Designing a nanobody against a DUF3247 family protein

This site, on a DUF3247 family protein from Xanthomonadaceae, mixes several kinds of chemistry. Its strands offer backbone groups for hydrogen bonding, its leucines offer nonpolar surface, and acidic residues lie close to both. A binder must cover the nonpolar parts without leaving polar groups stripped of water and short of a partner. All structures and changes in binding described here are computed predictions, and none has been measured.

Target sequence: MSKYADAVHTDPETIAALQAWLPHLPEQAQVLVLLDDGTQVSGTVSVRPTLQTFRDHHEHEGINGVLRLDDLLDPAQQHYIWLDRIREVQPLAPAS

Starting nanobody: QVQLQESGGGLVQAGESLRLSCAASGGTFRLYAMGWFRQAPGKEREFVASIIIKIGATYAMDFVKGRFTISRDNSKNTLYLQMNSLKPEDTAVYYCAAHRGKIGVIPLDGFDYWGQGTQVTVSS

Backbone model:
Amino acid sequence: MSKYADAVHTDPETIAALQAWLPHLPEQAQVLVLLDDGTQVSGTVSVRPTLQTFRDHHEHEGINGVLRLDDLLDPAQQHYIWLDRIREVQPLAPAS
Amino acid sequence: QVQLQESGGGLVQAGESLRLSCAASGGTFRLYAMGWFRQAPGKEREFVASIIIKIGATYAMDFVKGRFTISRDNSKNTLYLQMNSLKPEDTAVYYCAAHRGKIGVIPLDGFDYWGQGTQVTVSS
């Protein structure tokens, strides 16, 4: 099954860094995610992301993953984030 | 017409603290987020910290994390930046900025409203 990503990774250090995000992204967690371009995305983790095999646009195979966040303010909005674009994940305070 | 006005800048010695304030006004207009940026002479403006107004969630960049705290006074529409353990490299003009939006995505270039800036100078 061919799944495509803008970037894929094969080096062990990068794959380990992607895997290190997963414990911070359990289902239902409310998080703020900082992307590598400075964009901040806040939302609720809909399902814990997994690492998967993708192909890039040059047909090279490698590892990446997709995080889906449901928006905190507009529940009709979802945000899809490639794990290799994440610079930081910060838990938000629990909603009271 | 959102208007942002910073205050609280000044000259301090390394290791000291300073608290910046930003008063927001302009009628009934709703903002999604506010933040602080800074610009040192000869350098590009850089993001420092932000807060999502409706939920109070905050974020600060690693180079200030643990030293700077962003907060908001719920009753006065006033944003603060508490700056502790100041270093000479924190010397800059600090700008308050605001993002108008409806969803939880804040691009770095998505801050549309800016104050005039307040100078912070940290001597060694």

Residues are numbered sequentially along each chain, not by an antibody scheme. Every substitution is in the binder, and each mutant is built from and compared with the template, meaning the best design so far.

1. I106V shortens a CDR3 residue whose backbone is hydrogen-bonded to the backbone of target Q40. The mutant ranks higher and becomes the template. Valine keeps that bond, while binder Y59 stops resting against target E88. The contacts do not explain the gain, though they suggest that isoleucine's extra carbon is dispensable.

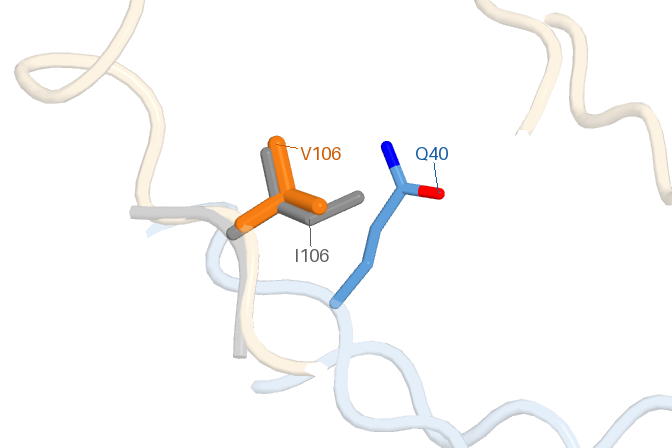
I106V beside target Q40, with the old side chain gray, the new one orange and target residues blue, as in all the close-ups. The close-ups each come from a single predicted structure, whose polar contacts are dashed; the text follows the consensus of the predictions, so the two can differ.

2. V106N puts a polar amide at the same position, where valine pairs with the backbone of target Q40. This mutant scores far below the template. No reliable binding arrangement emerges, so its contacts cannot be read. Valine branches at the beta carbon and favors an extended backbone, whereas asparagine often favors turns, so the pairing may be harder to maintain.

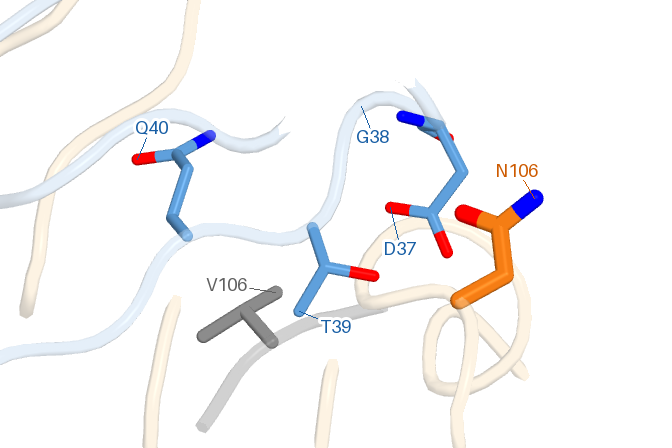
V106N laid onto the earlier design's pose, with target D37, G38, T39 and Q40.

3. I55Y replaces a CDR2 isoleucine that lies against target L72 and L92. The predicted effect is positive, and Y55 is carried forward. Tyrosine touches the same leucines, and binder I52 now meets target L32. A broad ring plausibly covers this nonpolar patch better than a branched chain does.

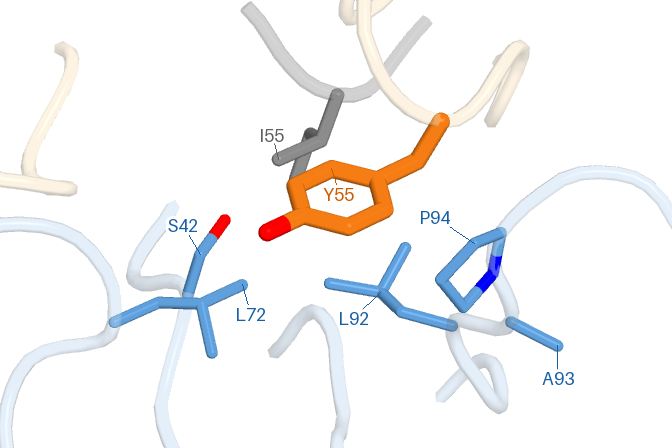
I55Y with target S42, L72, L92, A93 and P94.

4. I103T changes a CDR3 residue that only grazes target D71, L73, D74 and Q77. By the score the mutant is superior, so T103 joins the template. Threonine's contact with those residues is just as faint. Although no new bond accounts for the result, a small polar side chain may suit these mostly polar surroundings better than a barely buried hydrocarbon.

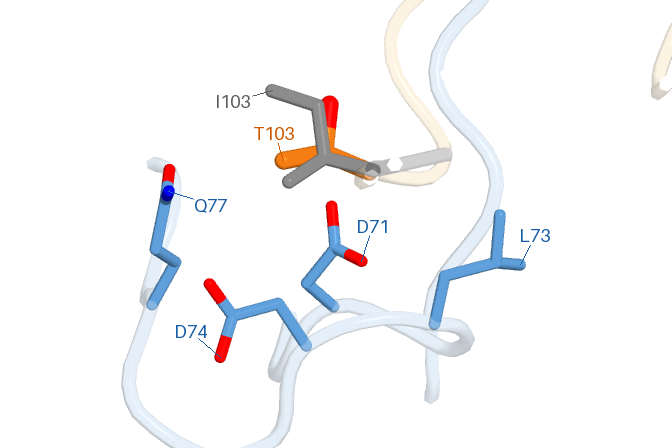
I103T with target D71, L73, D74 and Q77.

5. G104T adds a side chain to a CDR3 glycine whose backbone hydrogen-bonds to target D71 and to the backbone of target S42. The mutant ranks worse and is dropped. Threonine retains these bonds, adds its own to the same partners, and presses against target S42, D71, L72 and L73, but binder I52 loses target L32. More contact need not mean a better fit: the side chain may crowd the site or strain a loop shape that glycine adopts easily.

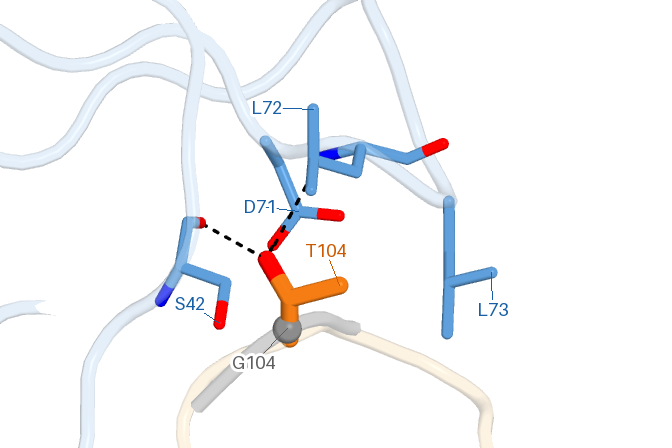
G104T with target S42, D71, L72 and L73.

6. Y59H and P107R are made together. In the template, Y59 of CDR2 rests on target L34 and hydrogen-bonds to target R87, while P107 of CDR3 just brushes target T39. The pair scores above the template, and both substitutions are kept. H59 holds on to L34 without the bond to R87, R107 remains marginal to T39, and binder V105 loses contact with target H79. These contacts offer no clear reason for the gain, and neither substitution can be credited alone.

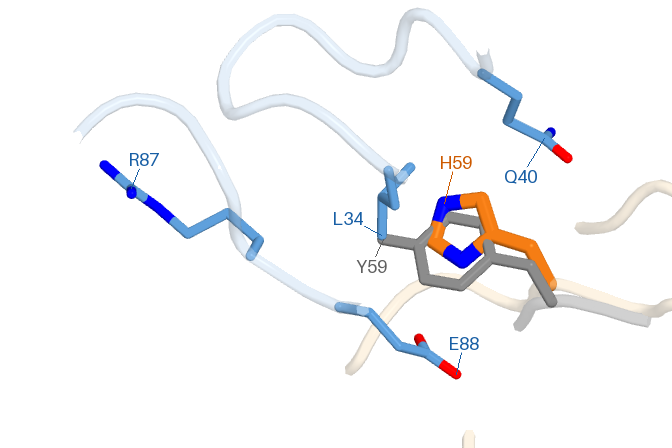
Y59H with target L34, Q40, R87 and E88.

7. Y55I and V106I restore two starting residues, replacing the tyrosine on target L72 and L92 and the valine paired with target Q40. The predicted effect is negative, and the template stands. I55 reaches L92 but not L72, while I106 keeps the backbone bond and adds packing against Q40. Poorer coverage of the leucines is a possible cause, but either reversal could contribute, since each undoes an earlier gain.

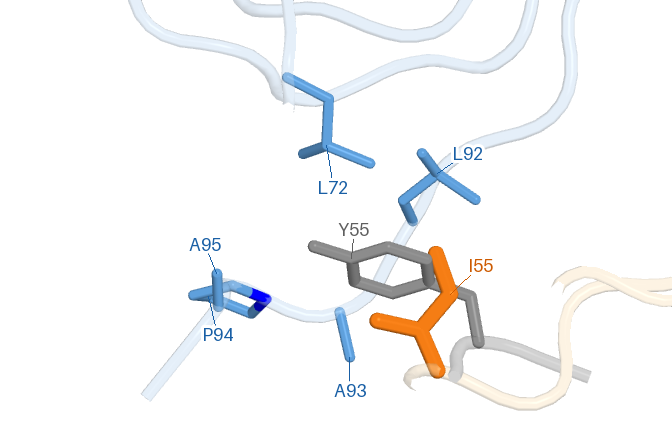
Y55I with target L72, L92, A93, P94 and A95.

8. Y55H tries a smaller, more polar ring in place of the tyrosine on target L72 and L92. The mutant ranks about level with the template, which keeps Y55. Histidine stays on L92, gives up L72 and forms a hydrogen bond to target S42. The polar contact may make up for the lost packing.

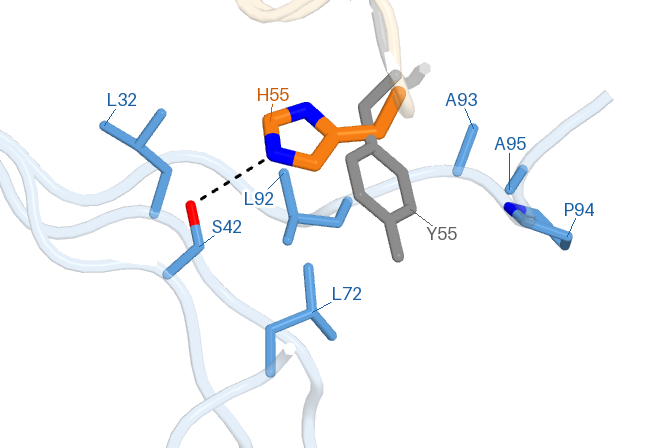
Y55H with target L32, S42, L72, L92, A93, P94 and A95.

9. G101A adds a methyl group to a CDR3 glycine that scarcely reaches target L73. The predicted effect is neutral, and glycine stays. Alanine makes the same glancing contact, so this position probably lies too far toward the rim for a methyl to matter.

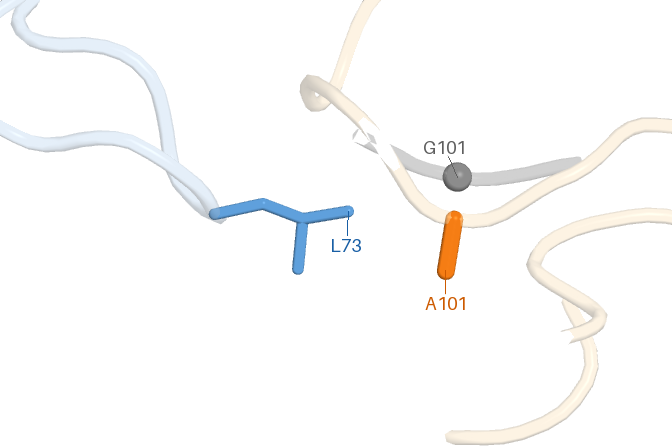
G101A with target L73.

10. Y55L and H59Y alter two CDR2 residues, the tyrosine on target L72 and L92 and the histidine on target L34. This mutant is far inferior by the score and is discarded. L55 lies against target L72 and L73, away from L92, and Y59 touches target L34 and Q40 and hydrogen-bonds to target E88. That glutamate also gains a salt bridge with binder K65 and an unfavorable neighbor in binder D62. Binder V105 regains target H79, but binder Y32 loses its bond to target S42 and binder I52 leaves target L32. Such widespread changes suggest a shifted binding position, for which either substitution could be responsible.

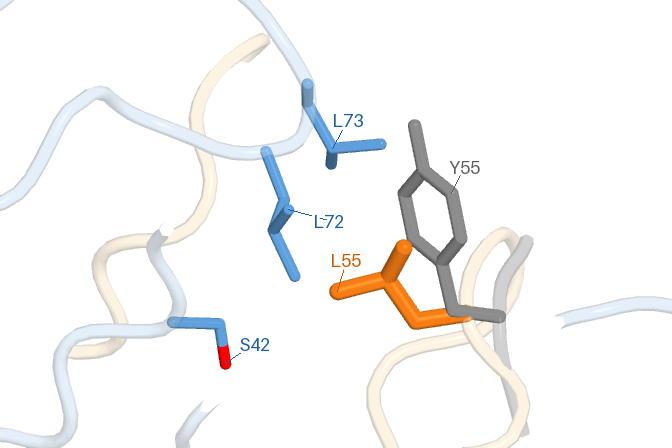
Y55L with target S42, L72 and L73, the old binder laid onto the new pose.

11. A57Q lengthens a CDR2 residue that is only lightly in touch with target L32, Q90 and L92. It scores about the same as the template and is not adopted. Glutamine settles against Q90 and L92 and hydrogen-bonds to the backbone of target P91. The cost of immobilizing and dehydrating a flexible polar chain may cancel what these contacts provide.

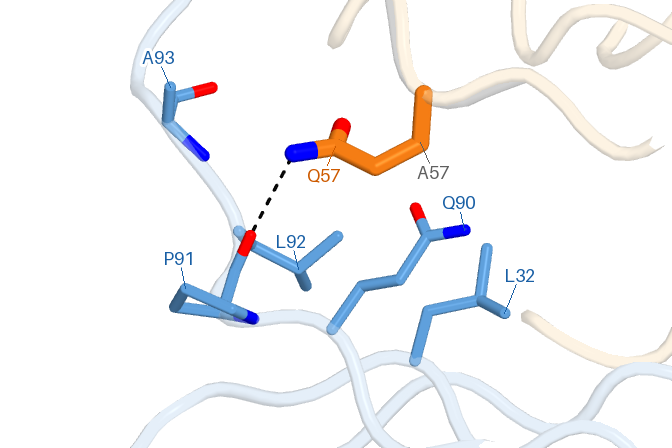
A57Q with target L32, Q90, P91, L92 and A93.

12. V106E introduces a negative charge at the valine that pairs with the backbone of target Q40. The mutant ranks far lower, leaving the template unchanged. As with asparagine, the model cannot place the binder with confidence. Both replacements are polar and lack beta branching, which suggests that this position needs a nonpolar, strand-favoring residue.

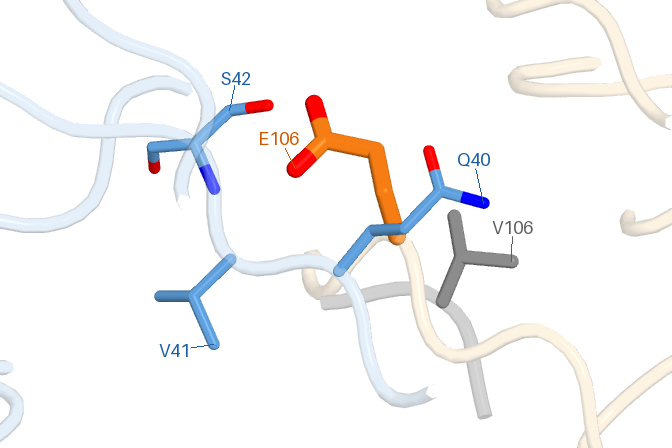
V106E laid onto the earlier design's pose, with target Q40, V41 and S42.

13. Y55F removes the hydroxyl from the ring lying on target L72 and L92. The score is essentially unchanged, and tyrosine is retained. Phenylalanine covers the same leucines and also meets target A93. With tyrosine, histidine and phenylalanine performing alike, the useful feature appears to be the aromatic ring.

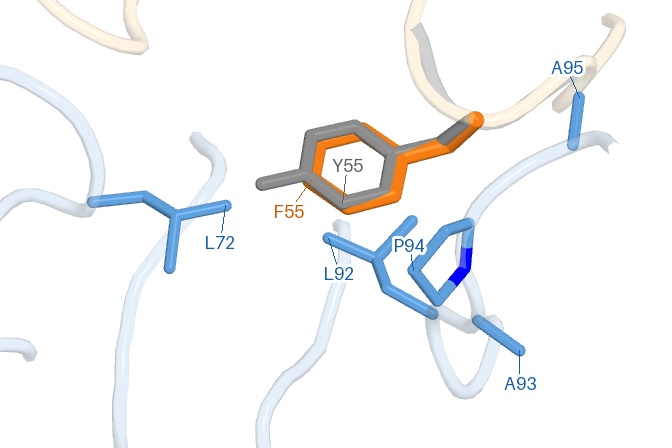
Y55F with target L72, L92, A93, P94 and A95.

14. T58N changes a CDR2 residue whose backbone hydrogen-bonds to target Q90. The mutant ranks neither clearly higher nor lower, so T58 remains. The bond survives, and binder Y32 gains contact with target L72. Because position 58 engages the target through its main chain, the choice between these side chains probably matters little.

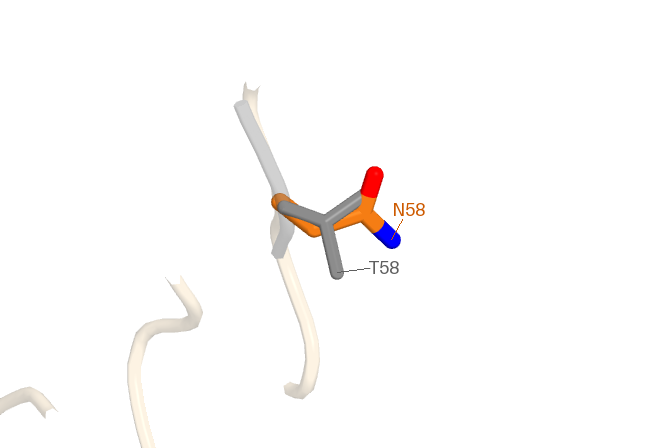
T58N, with no target residue close enough to be drawn.

15. G104E places an acidic side chain on the glycine whose backbone bonds to target S42 and D71. It scores below the template and is set aside. Glutamate preserves the backbone bonds and packs against target S42, D71, L72 and L73, bringing its charge close to that of D71. Binder V105 regains target H79, while binder Y32 loses its bond to target S42 and binder Y55 loses target L72. Repulsion may contribute, but uncharged threonine also ranks worse here, so crowding or loop strain is the likelier shared cause.

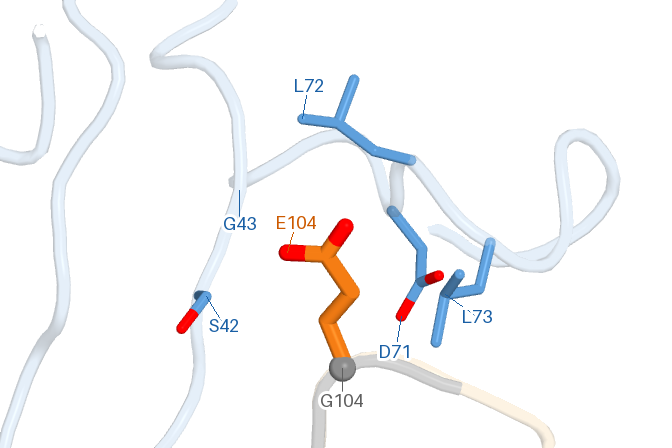
G104E with target S42, G43, D71, L72 and L73.

16. Y32F and R107N are combined. Y32 of CDR1 hydrogen-bonds to target S42 and rests on target L73, while R107 barely reaches target T39. The predicted effect is negligible, and neither is kept. F32 trades the hydrogen bond for packing against target S42 and L72 and stays on L73. N107 remains peripheral, and binder L108 loses target G38. Neither the hydroxyl nor the positive charge seems essential, although opposing effects could be hidden in the pair.

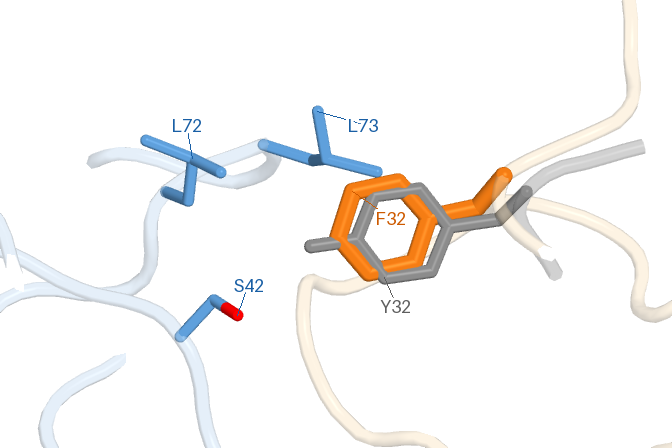
Y32F with target S42, L72 and L73.

The best design overall is mutant 6, which carries I55Y, Y59H, I103T, I106V and P107R. It ranks far better than the starting nanobody, and its interface is predicted with confidence.

Final nanobody: QVQLQESGGGLVQAGESLRLSCAASGGTFRLYAMGWFRQAPGKEREFVASIIIKYGATHAMDFVKGRFTISRDNSKNTLYLQMNSLKPEDTAVYYCAAHRGKTGVVRLDGFDYWGQGTQVTVSS

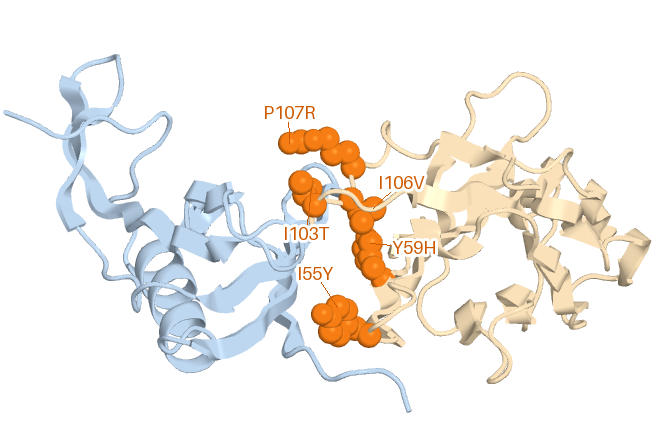
The final complex, with the target pale blue, the binder pale orange and the side chains that differ from the start shown as orange spheres.

The predictions favor a binder whose CDR3 runs along the target strand from Q40 to S42. Binder G104 and V106 supply the backbone pairing, with binder V105 on target V41 and binder L108 on target G38. Glycine is preferred at 104, and a small, nonpolar, beta-branched residue at 106. Nearby, threonine suits 103 better than isoleucine does.

On the target's leucines, the predictions favor an aromatic ring at binder position 55, near L72 and L92. It is supported by binder I52 on target L32 and binder Y32 on target L73. Histidine at binder 59 covers target L34, though its benefit is seen only together with R107. Binder positions 57, 58 and 101 tolerate the substitutions tried without gaining from them.

The changes to avoid, by these predictions, are asparagine or glutamate at binder 106, threonine or glutamate at 104, and combinations that replace the ring at 55 with an aliphatic chain. Extra contacts alone do not make a design better, especially where they disturb the fit already in place.